The target is the HEPN domain protein from Syntrophaceticus schinkii.

Target sequence: MEKDTLIIYWVETANRDYETMLNLYKSRDYLWSLFIGHLVIEKLIKAVYVKNINDNPPRTHDLLRLAERAKIHTTEEQKDTLDLITTFNLKSASK

Starting minibinder: MKEEKKKILKELAEVLLEAFDNPDTFDEKYKEFKKKYGPKISEFSPDIQAALLILLIIYLASLLLGGGAVEEFKEAFKEMVEELEEVIEEEQ

The two are predicted to dock like this:
Amino acid sequence: MEKDTLIIYWVETANRDYETMLNLYKSRDYLWSLFIGHLVIEKLIKAVYVKNINDNPPRTHDLLRLAERAKIHTTEEQKDTLDLITTFNLKSASK
Amino acid sequence: MKEEKKKILKELAEVLLEAFDNPDTFDEKYKEFKKKYGPKISEFSPDIQAALLILLIIYLASLLLGGGAVEEFKEAFKEMVEELEEVIEEEQ
């Protein structure tokens, strides 16, 4: 029951971020849009982690590592895409 | 260049729609897409670069949510592509 509630939490917050990502793109805030987009993926992977593993997902921002710990199957191109999306975590704070 | 940006966006969208139905096609088709357009994309403005990345994000998100409502998602995906196209700017 607590796991189901946590899964719903991650999915619902990802859905809100999804809408925010699109609104930022429409406002031409591209870096912010992509930053929010990576949060969508992170939250969904955490939902899968809670479903597959336990209710305490790792706090890493490395999306590929998180997906591997969640037992998500990924192809080589999907791995490359997750690595690319991981870099968006720092776009708004880039030096 | 607006028409070329839209063409590139639609070609990736088609790759992703096919991959949604047949996941085994993603690696080959996306590699082909990258070989064809990769050099050009780095020279384009941020609007198309972000749009392409958003499509990839949406595709991965759909896989993570699982297979329910596949037909409804594909329709929403096509509508999303149109919304992204509306933001695409003329060059200059």

All structures here are predictions, and the effect of each substitution was judged from the modelled interface rather than measured.

The first mutant carried Phe26Leu, Ile57Phe and Leu63Met, and computed binding fell sharply from that of the starting template. Leu26 lost phenylalanine's contacts with target Glu77 and Gln78. Phe57 reached target Leu34 but gave up Met21 and Ile41, suggesting that a rigid ring fitted this hydrophobic site poorly. Met63 stayed clear of the target.

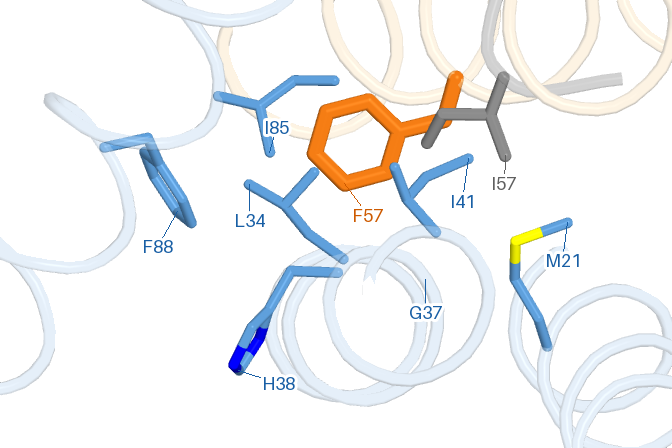
Ile57Phe near target Met21, Leu34, Gly37 and Ile41, with the old side chain gray, the new one orange and target residues blue. Dashes in these pictures mark polar contacts in a single prediction; the discussion ignores those that don't recur across predictions.

Phe73Tyr with Met80Gln gave a predicted gain and became the template. Phe73 had made no lasting contact, whereas Tyr73 lay against target Tyr18, and Gln80 kept methionine's contact with target Leu22. The added aromatic contact is a plausible cause, though the two substitutions were not separated.

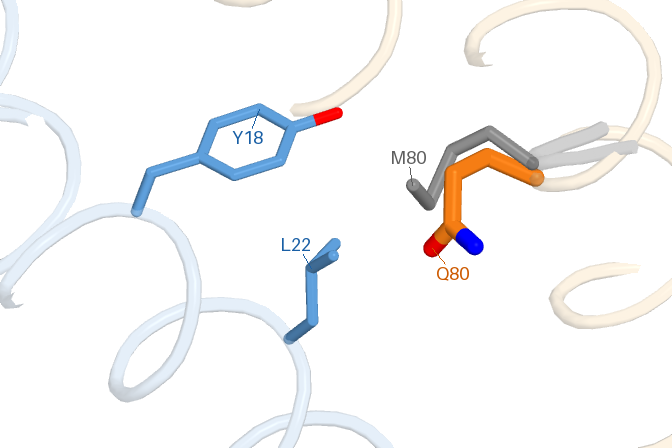
Met80Gln with target Tyr18 and Leu22.

With Tyr30Lys, Tyr73Phe and Val87Tyr, the modelled interface deteriorated badly. Reverting position 73 removed the contact with target Tyr18, while the bulkier Tyr87 touched target Lys26 as well as Tyr25. Lys30, like the tyrosine, only grazed the target. The binder shifted, and its Asp27 lost a hydrogen bond to target Thr75 and sat near the like charges of Glu77 and Asp80.

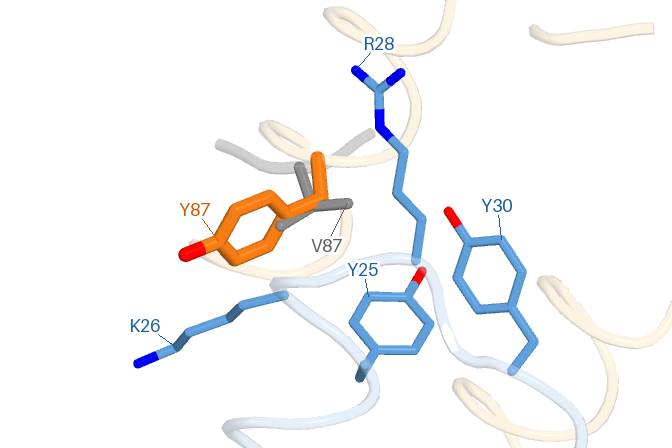
Val87Tyr among target Tyr25, Lys26, Arg28 and Tyr30.

Ile57Val and Gly68Ser left computed binding about level, and the template stayed. Valine, one carbon shorter but still hydrophobic, kept target Met21, Gly37 and Ile41 and exchanged Ile85 for Val40. Position 68 made no contact in either form.

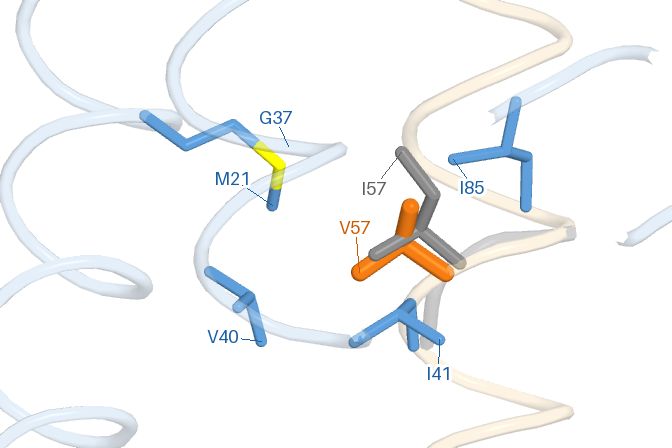
Ile57Val beside target Met21, Gly37, Val40, Ile41 and Ile85.

The pairing of Ile58Asp and Gln80Val was also predicted to be neutral. Asp58 stayed against target Tyr18 and added a hydrogen bond to it, perhaps offsetting the cost of placing a charge there. Val80 touched target Leu22 as glutamine had.

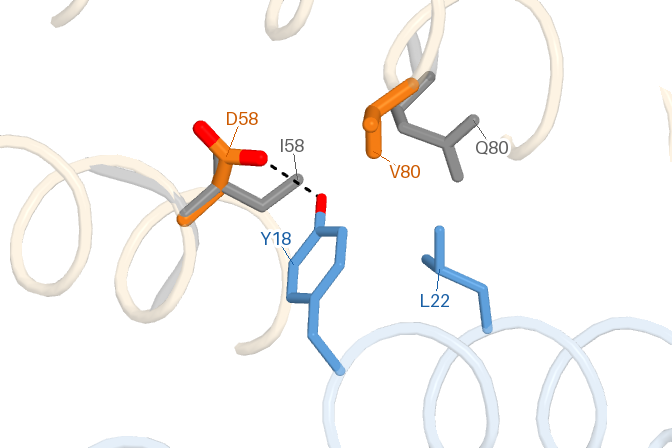
Gln80Val and Ile58Asp with target Tyr18 and Leu22.

Asp27Thr, Asp47Glu and Glu91Asp produced a large predicted loss. Asp27 had hydrogen-bonded to target Thr75 and the backbone of Glu76 and Glu77, whereas Thr27 bonded only to Asp80. The binder moved, and its Lys34 switched salt bridges from target Glu77 to Asp83. Positions 47 and 91 kept their main interactions, so the lost hydrogen bonds seem the likeliest cause.

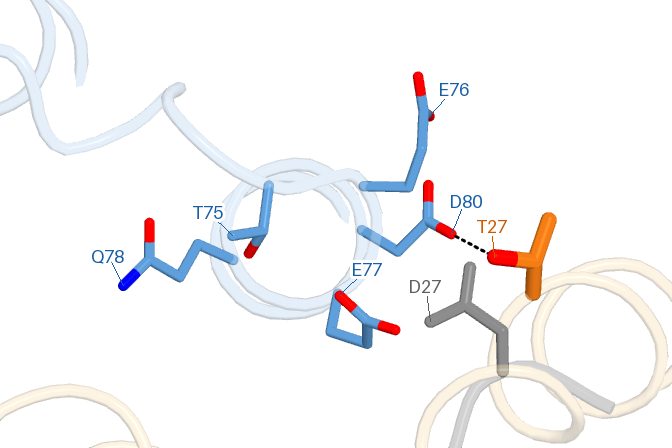
Asp27Thr near target Thr75, Glu76, Glu77 and Asp80.

Computed binding went down with Tyr30Ser and Leu65Trp. Trp65 extended leucine's contacts with target Val11 and Leu44 to Ile7, Ala47, Val48 and Lys51, and Ser30 hydrogen-bonded to target Glu77. However, binder Asp27 lost its bonds to the target backbone. New contacts apparently did not make up for disturbing existing ones.

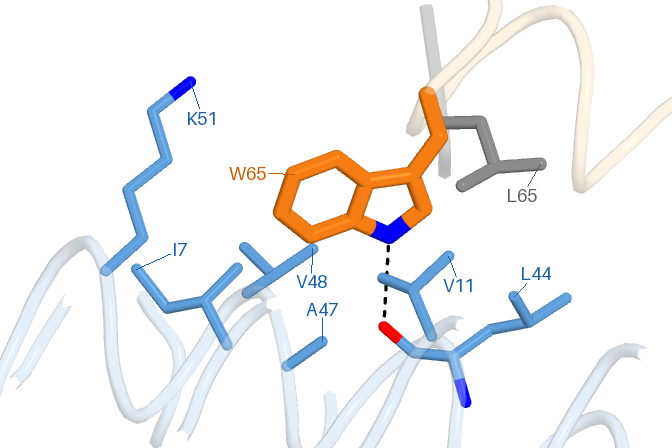
Leu65Trp among target Ile7, Val11, Leu44, Ala47, Val48 and Lys51.

Leu65Met with Glu83Asp made little predicted difference. Methionine kept target Leu44 but not Val11, and the shorter Asp83 lost the salt bridge to target Lys26. Neither lost interaction appeared essential.

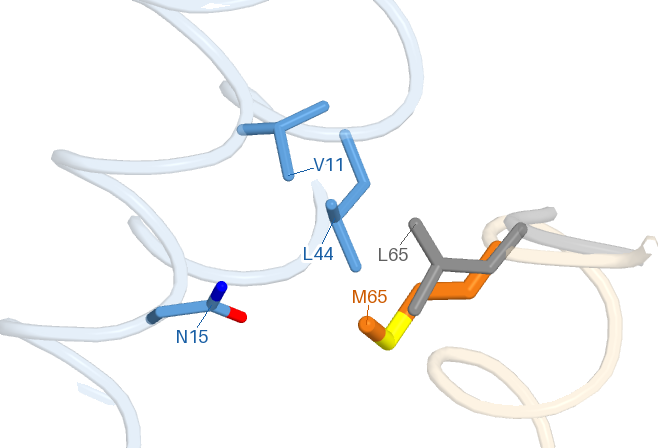
Leu65Met with target Val11, Asn15 and Leu44.

The modelled interface improved with Pro39Lys, Leu52Phe and Ile54Thr, and this mutant became the template. Only position 54 touched the target, where the smaller threonine retained Met21 and Tyr25. Nearby, binder Gln49 and Ala50 gained target Phe88, and Ala50 also reached Leu31, while binder Asp47 lost its backbone hydrogen bond to target Tyr25. The third helix may have settled differently, but no single substitution can be credited.

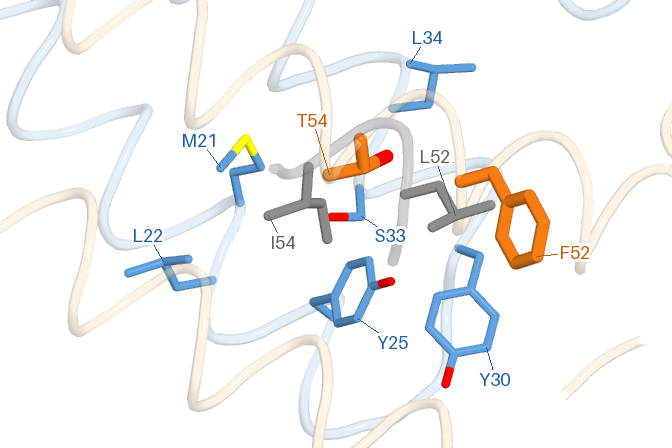
Ile54Thr and Leu52Phe near target Met21, Tyr25, Tyr30 and Leu34.

Ile57Thr, Ala76Val and Gln80Tyr were expected to hurt considerably. Thr57 let go of target Leu34, Gly37 and Ile85 and met Tyr18 and Val40 instead. Tyr80 traded target Tyr25 for Tyr18, and Val76 made no contact. The recently gained contacts with target Phe88 and Leu31 vanished, suggesting that the third helix was seated less well.

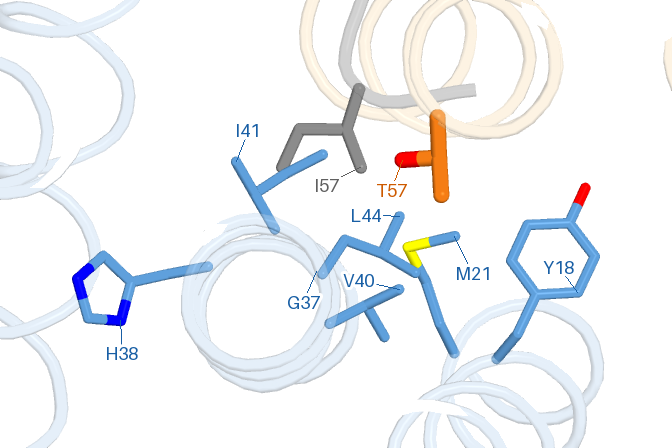
Ile57Thr among target Tyr18, Met21, Val40 and Ile41.

Ala50Gly, Leu64Arg and Gln80Ala brought a predicted loss. Without its methyl group, position 50 only brushed target Tyr30, Leu31, Leu34 and Phe88. Arg64 left target Ile41 and Ile45, keeping Leu44 and reaching Val48, and Ala80 lost target Leu22. Each substitution gave up nonpolar contacts, and their costs cannot be separated.

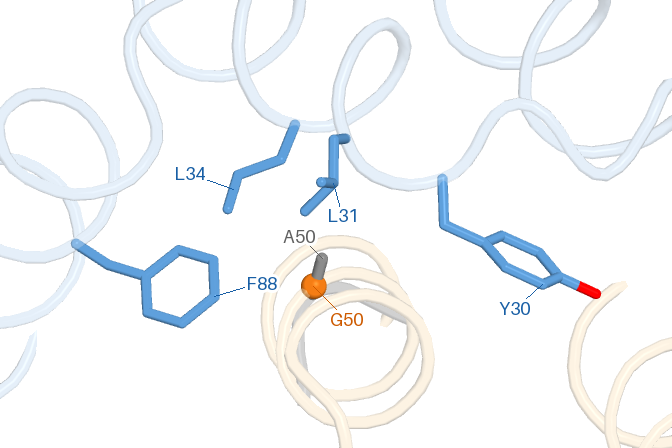
Ala50Gly facing target Tyr30, Leu31, Leu34 and Phe88.

Computed binding held steady with Leu16Ile, Pro46Asp and Gln80Tyr, so the template was kept. Ile16 lay outside the interface, Asp46 formed a salt bridge with target Lys95, and Tyr80 added target Lys26 to Leu22 and Tyr25. Tyrosine could therefore be accommodated at 80, pointing to Ile57Thr or Ala76Val in the earlier loss.

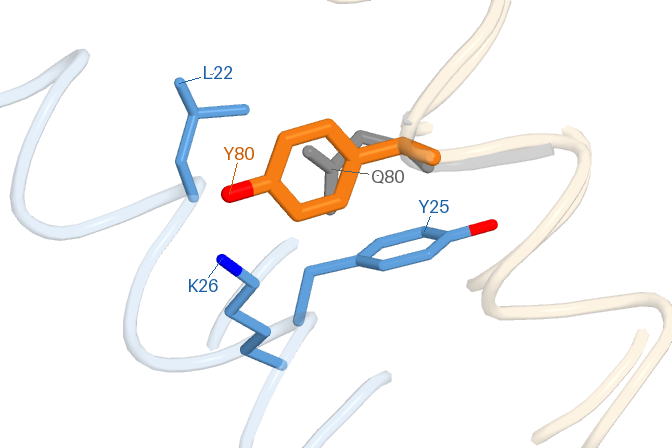
Gln80Tyr with target Leu22, Tyr25 and Lys26.

Lys31Met and Glu90Asp had no clear predicted effect. Methionine rested against target Glu77 as lysine had, suggesting that the charge mattered little there. Asp90 fell short of the salt bridge to target Arg28, at no evident cost.

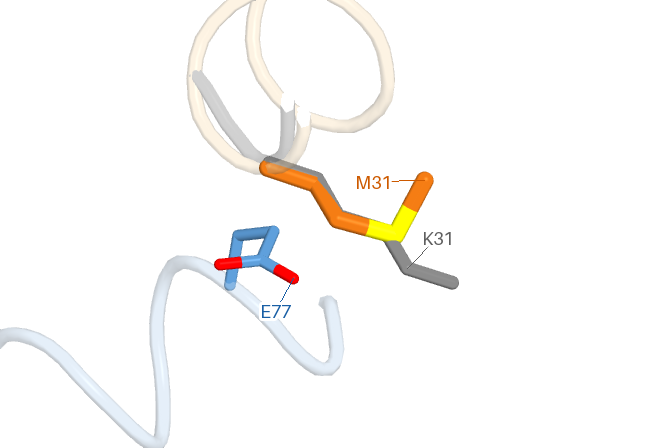
Lys31Met beside target Glu77.

After Ile57Gln and Tyr73Met, the modelled interface was about as good as the template's. Gln57 lost target Met21 but kept Leu34, Gly37, Ile41 and Ile85, and hydrogen-bonded to the Leu34 backbone. A polar group thus seemed tolerable when it found a partner and the side chain still filled the site. Met73 preserved the contact with target Tyr18 without an aromatic ring.

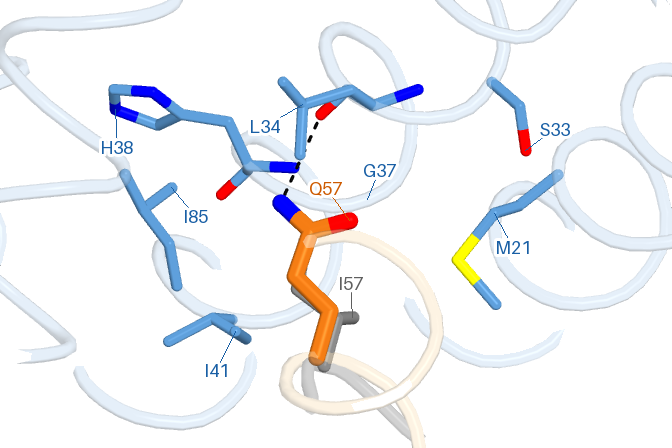
Ile57Gln among target Met21, Leu34, Gly37, Ile41 and Ile85.

Leu64Asn with Val87Leu sent computed binding far down. Leu64 had nestled against target Ile41, Leu44 and Ile45, but the polar asparagine merely skimmed Leu44. Leu87 kept target Arg28 and added Tyr30, while binder Phe26 lost target Glu77 and Gln78. Together with the arginine result, this suggested that position 64 needs a hydrophobic side chain.

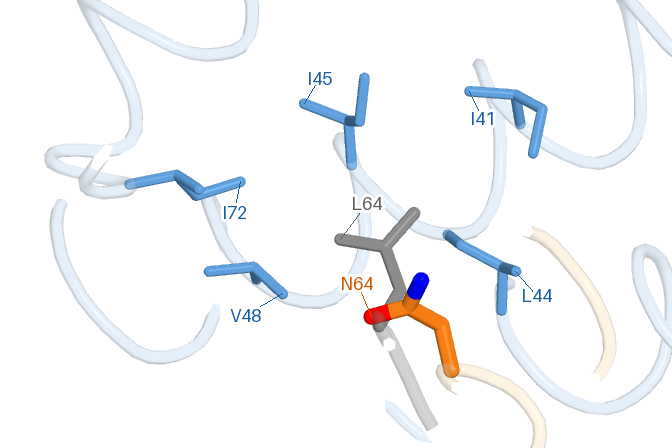
Leu64Asn near target Ile41, Leu44 and Ile45.

A steep predicted loss followed Ala50Ile and Leu53Ile. Ile50 gave up target Leu31 and Phe88 for Tyr25 and Ser33, and Ile53 exchanged target Leu34 and Leu84 for Gly37 and Ile85. The binder shifted, breaking the salt bridge from its Lys34 to target Asp80. The space that held alanine was probably too tight for isoleucine, although the altered branching at 53 may have contributed.

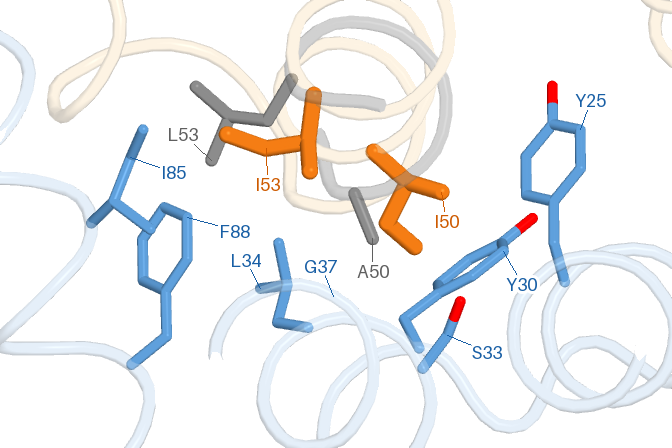
Ala50Ile and Leu53Ile near target Tyr30, Leu34, Ile85 and Phe88, with the old binder laid onto the new pose.

Asp47Gln and Glu83Arg scarcely changed computed binding. Gln47 made firmer contact with target Leu31, and Arg83 came against the like charge of target Lys26. Any repulsion may have been softened by solvent or balanced by the new contacts.

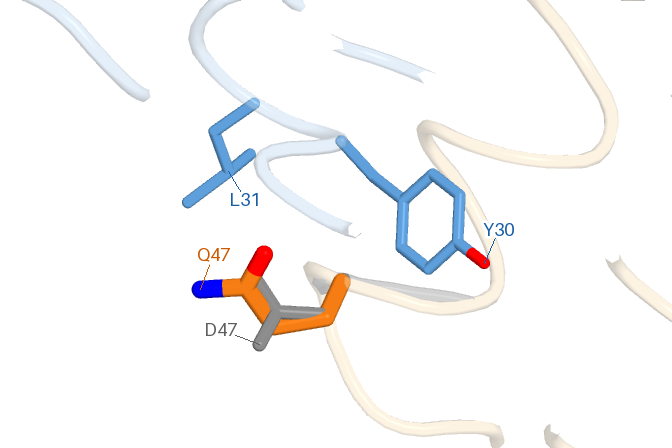
Asp47Gln with target Tyr30 and Leu31.

With Gln49Met, Leu55Asp and Leu60Trp, the modelled interface became much worse. Met49 lost target Phe88, and Asp55 lost leucine's contact with target Tyr25. Trp60 engaged target Ile41, Gln78 and Leu82 and hydrogen-bonded to Thr81, yet binder Ala50 and Ile57 lost target Phe88 and Leu34, respectively. Added bulk at 60 or the charge at 55 may have unseated the helix.

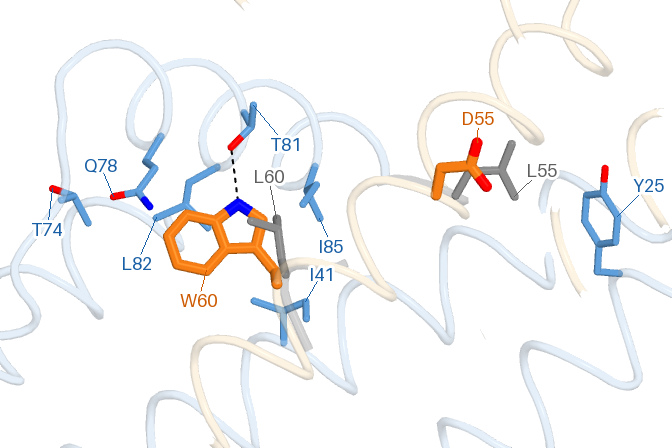
Leu60Trp and Leu55Asp with target Tyr25, Ile41, Gln78, Thr81 and Leu82.

The best design was the template carrying Pro39Lys, Leu52Phe, Ile54Thr, Phe73Tyr and Met80Gln. Its interface was confidently modelled, and its predicted binding was far better than that of the start.

Final sequence: MKEEKKKILKELAEVLLEAFDNPDTFDEKYKEFKKKYGKKISEFSPDIQAAFLTLLIIYLASLLLGGGAVEEYKEAFKEQVEELEEVIEEEQ

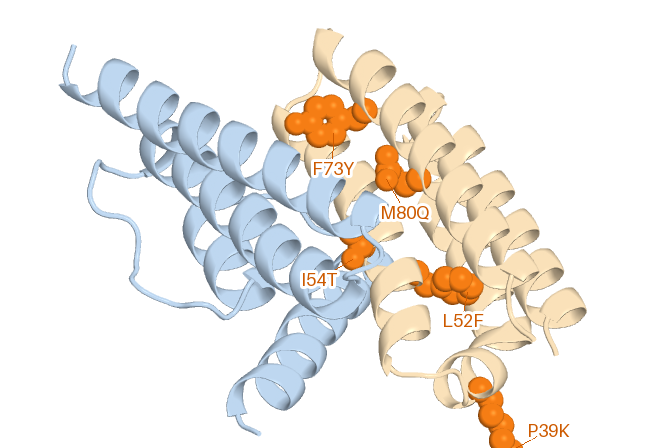
The final complex, with the target pale blue, the binder pale orange and the side chains that differ from the start as orange spheres.

For this target, the predictions favor a closely fitted, mostly hydrophobic third helix, though the evidence comes from combined substitutions. They favor alanine at binder position 50, against target Tyr30, Leu31, Leu34 and Phe88, with leucine at 53 beside it. Threonine at 54 and leucine at 55 cover target Tyr25. Position 57 suits isoleucine, valine or a hydrogen-bonded glutamine near target Gly37 and Ile41, and position 64 suits leucine against target Ile41, Leu44 and Ile45.

On either side, the models favor binder Phe26 against target Glu77 and Gln78, binder Asp27 bonded to target Thr75 and the Glu77 backbone, and a side chain at 73 that reaches target Tyr18, such as tyrosine or methionine. Position 80 is permissive, and the salt bridges from 83 and 90 appear dispensable. The predictions argue against polar residues at 64, shrinking or enlarging Ala50, phenylalanine or threonine at 57, replacing Tyr30, a charge at 55, and extra bulk at 60, 65 or 87, where new contacts came with losses elsewhere.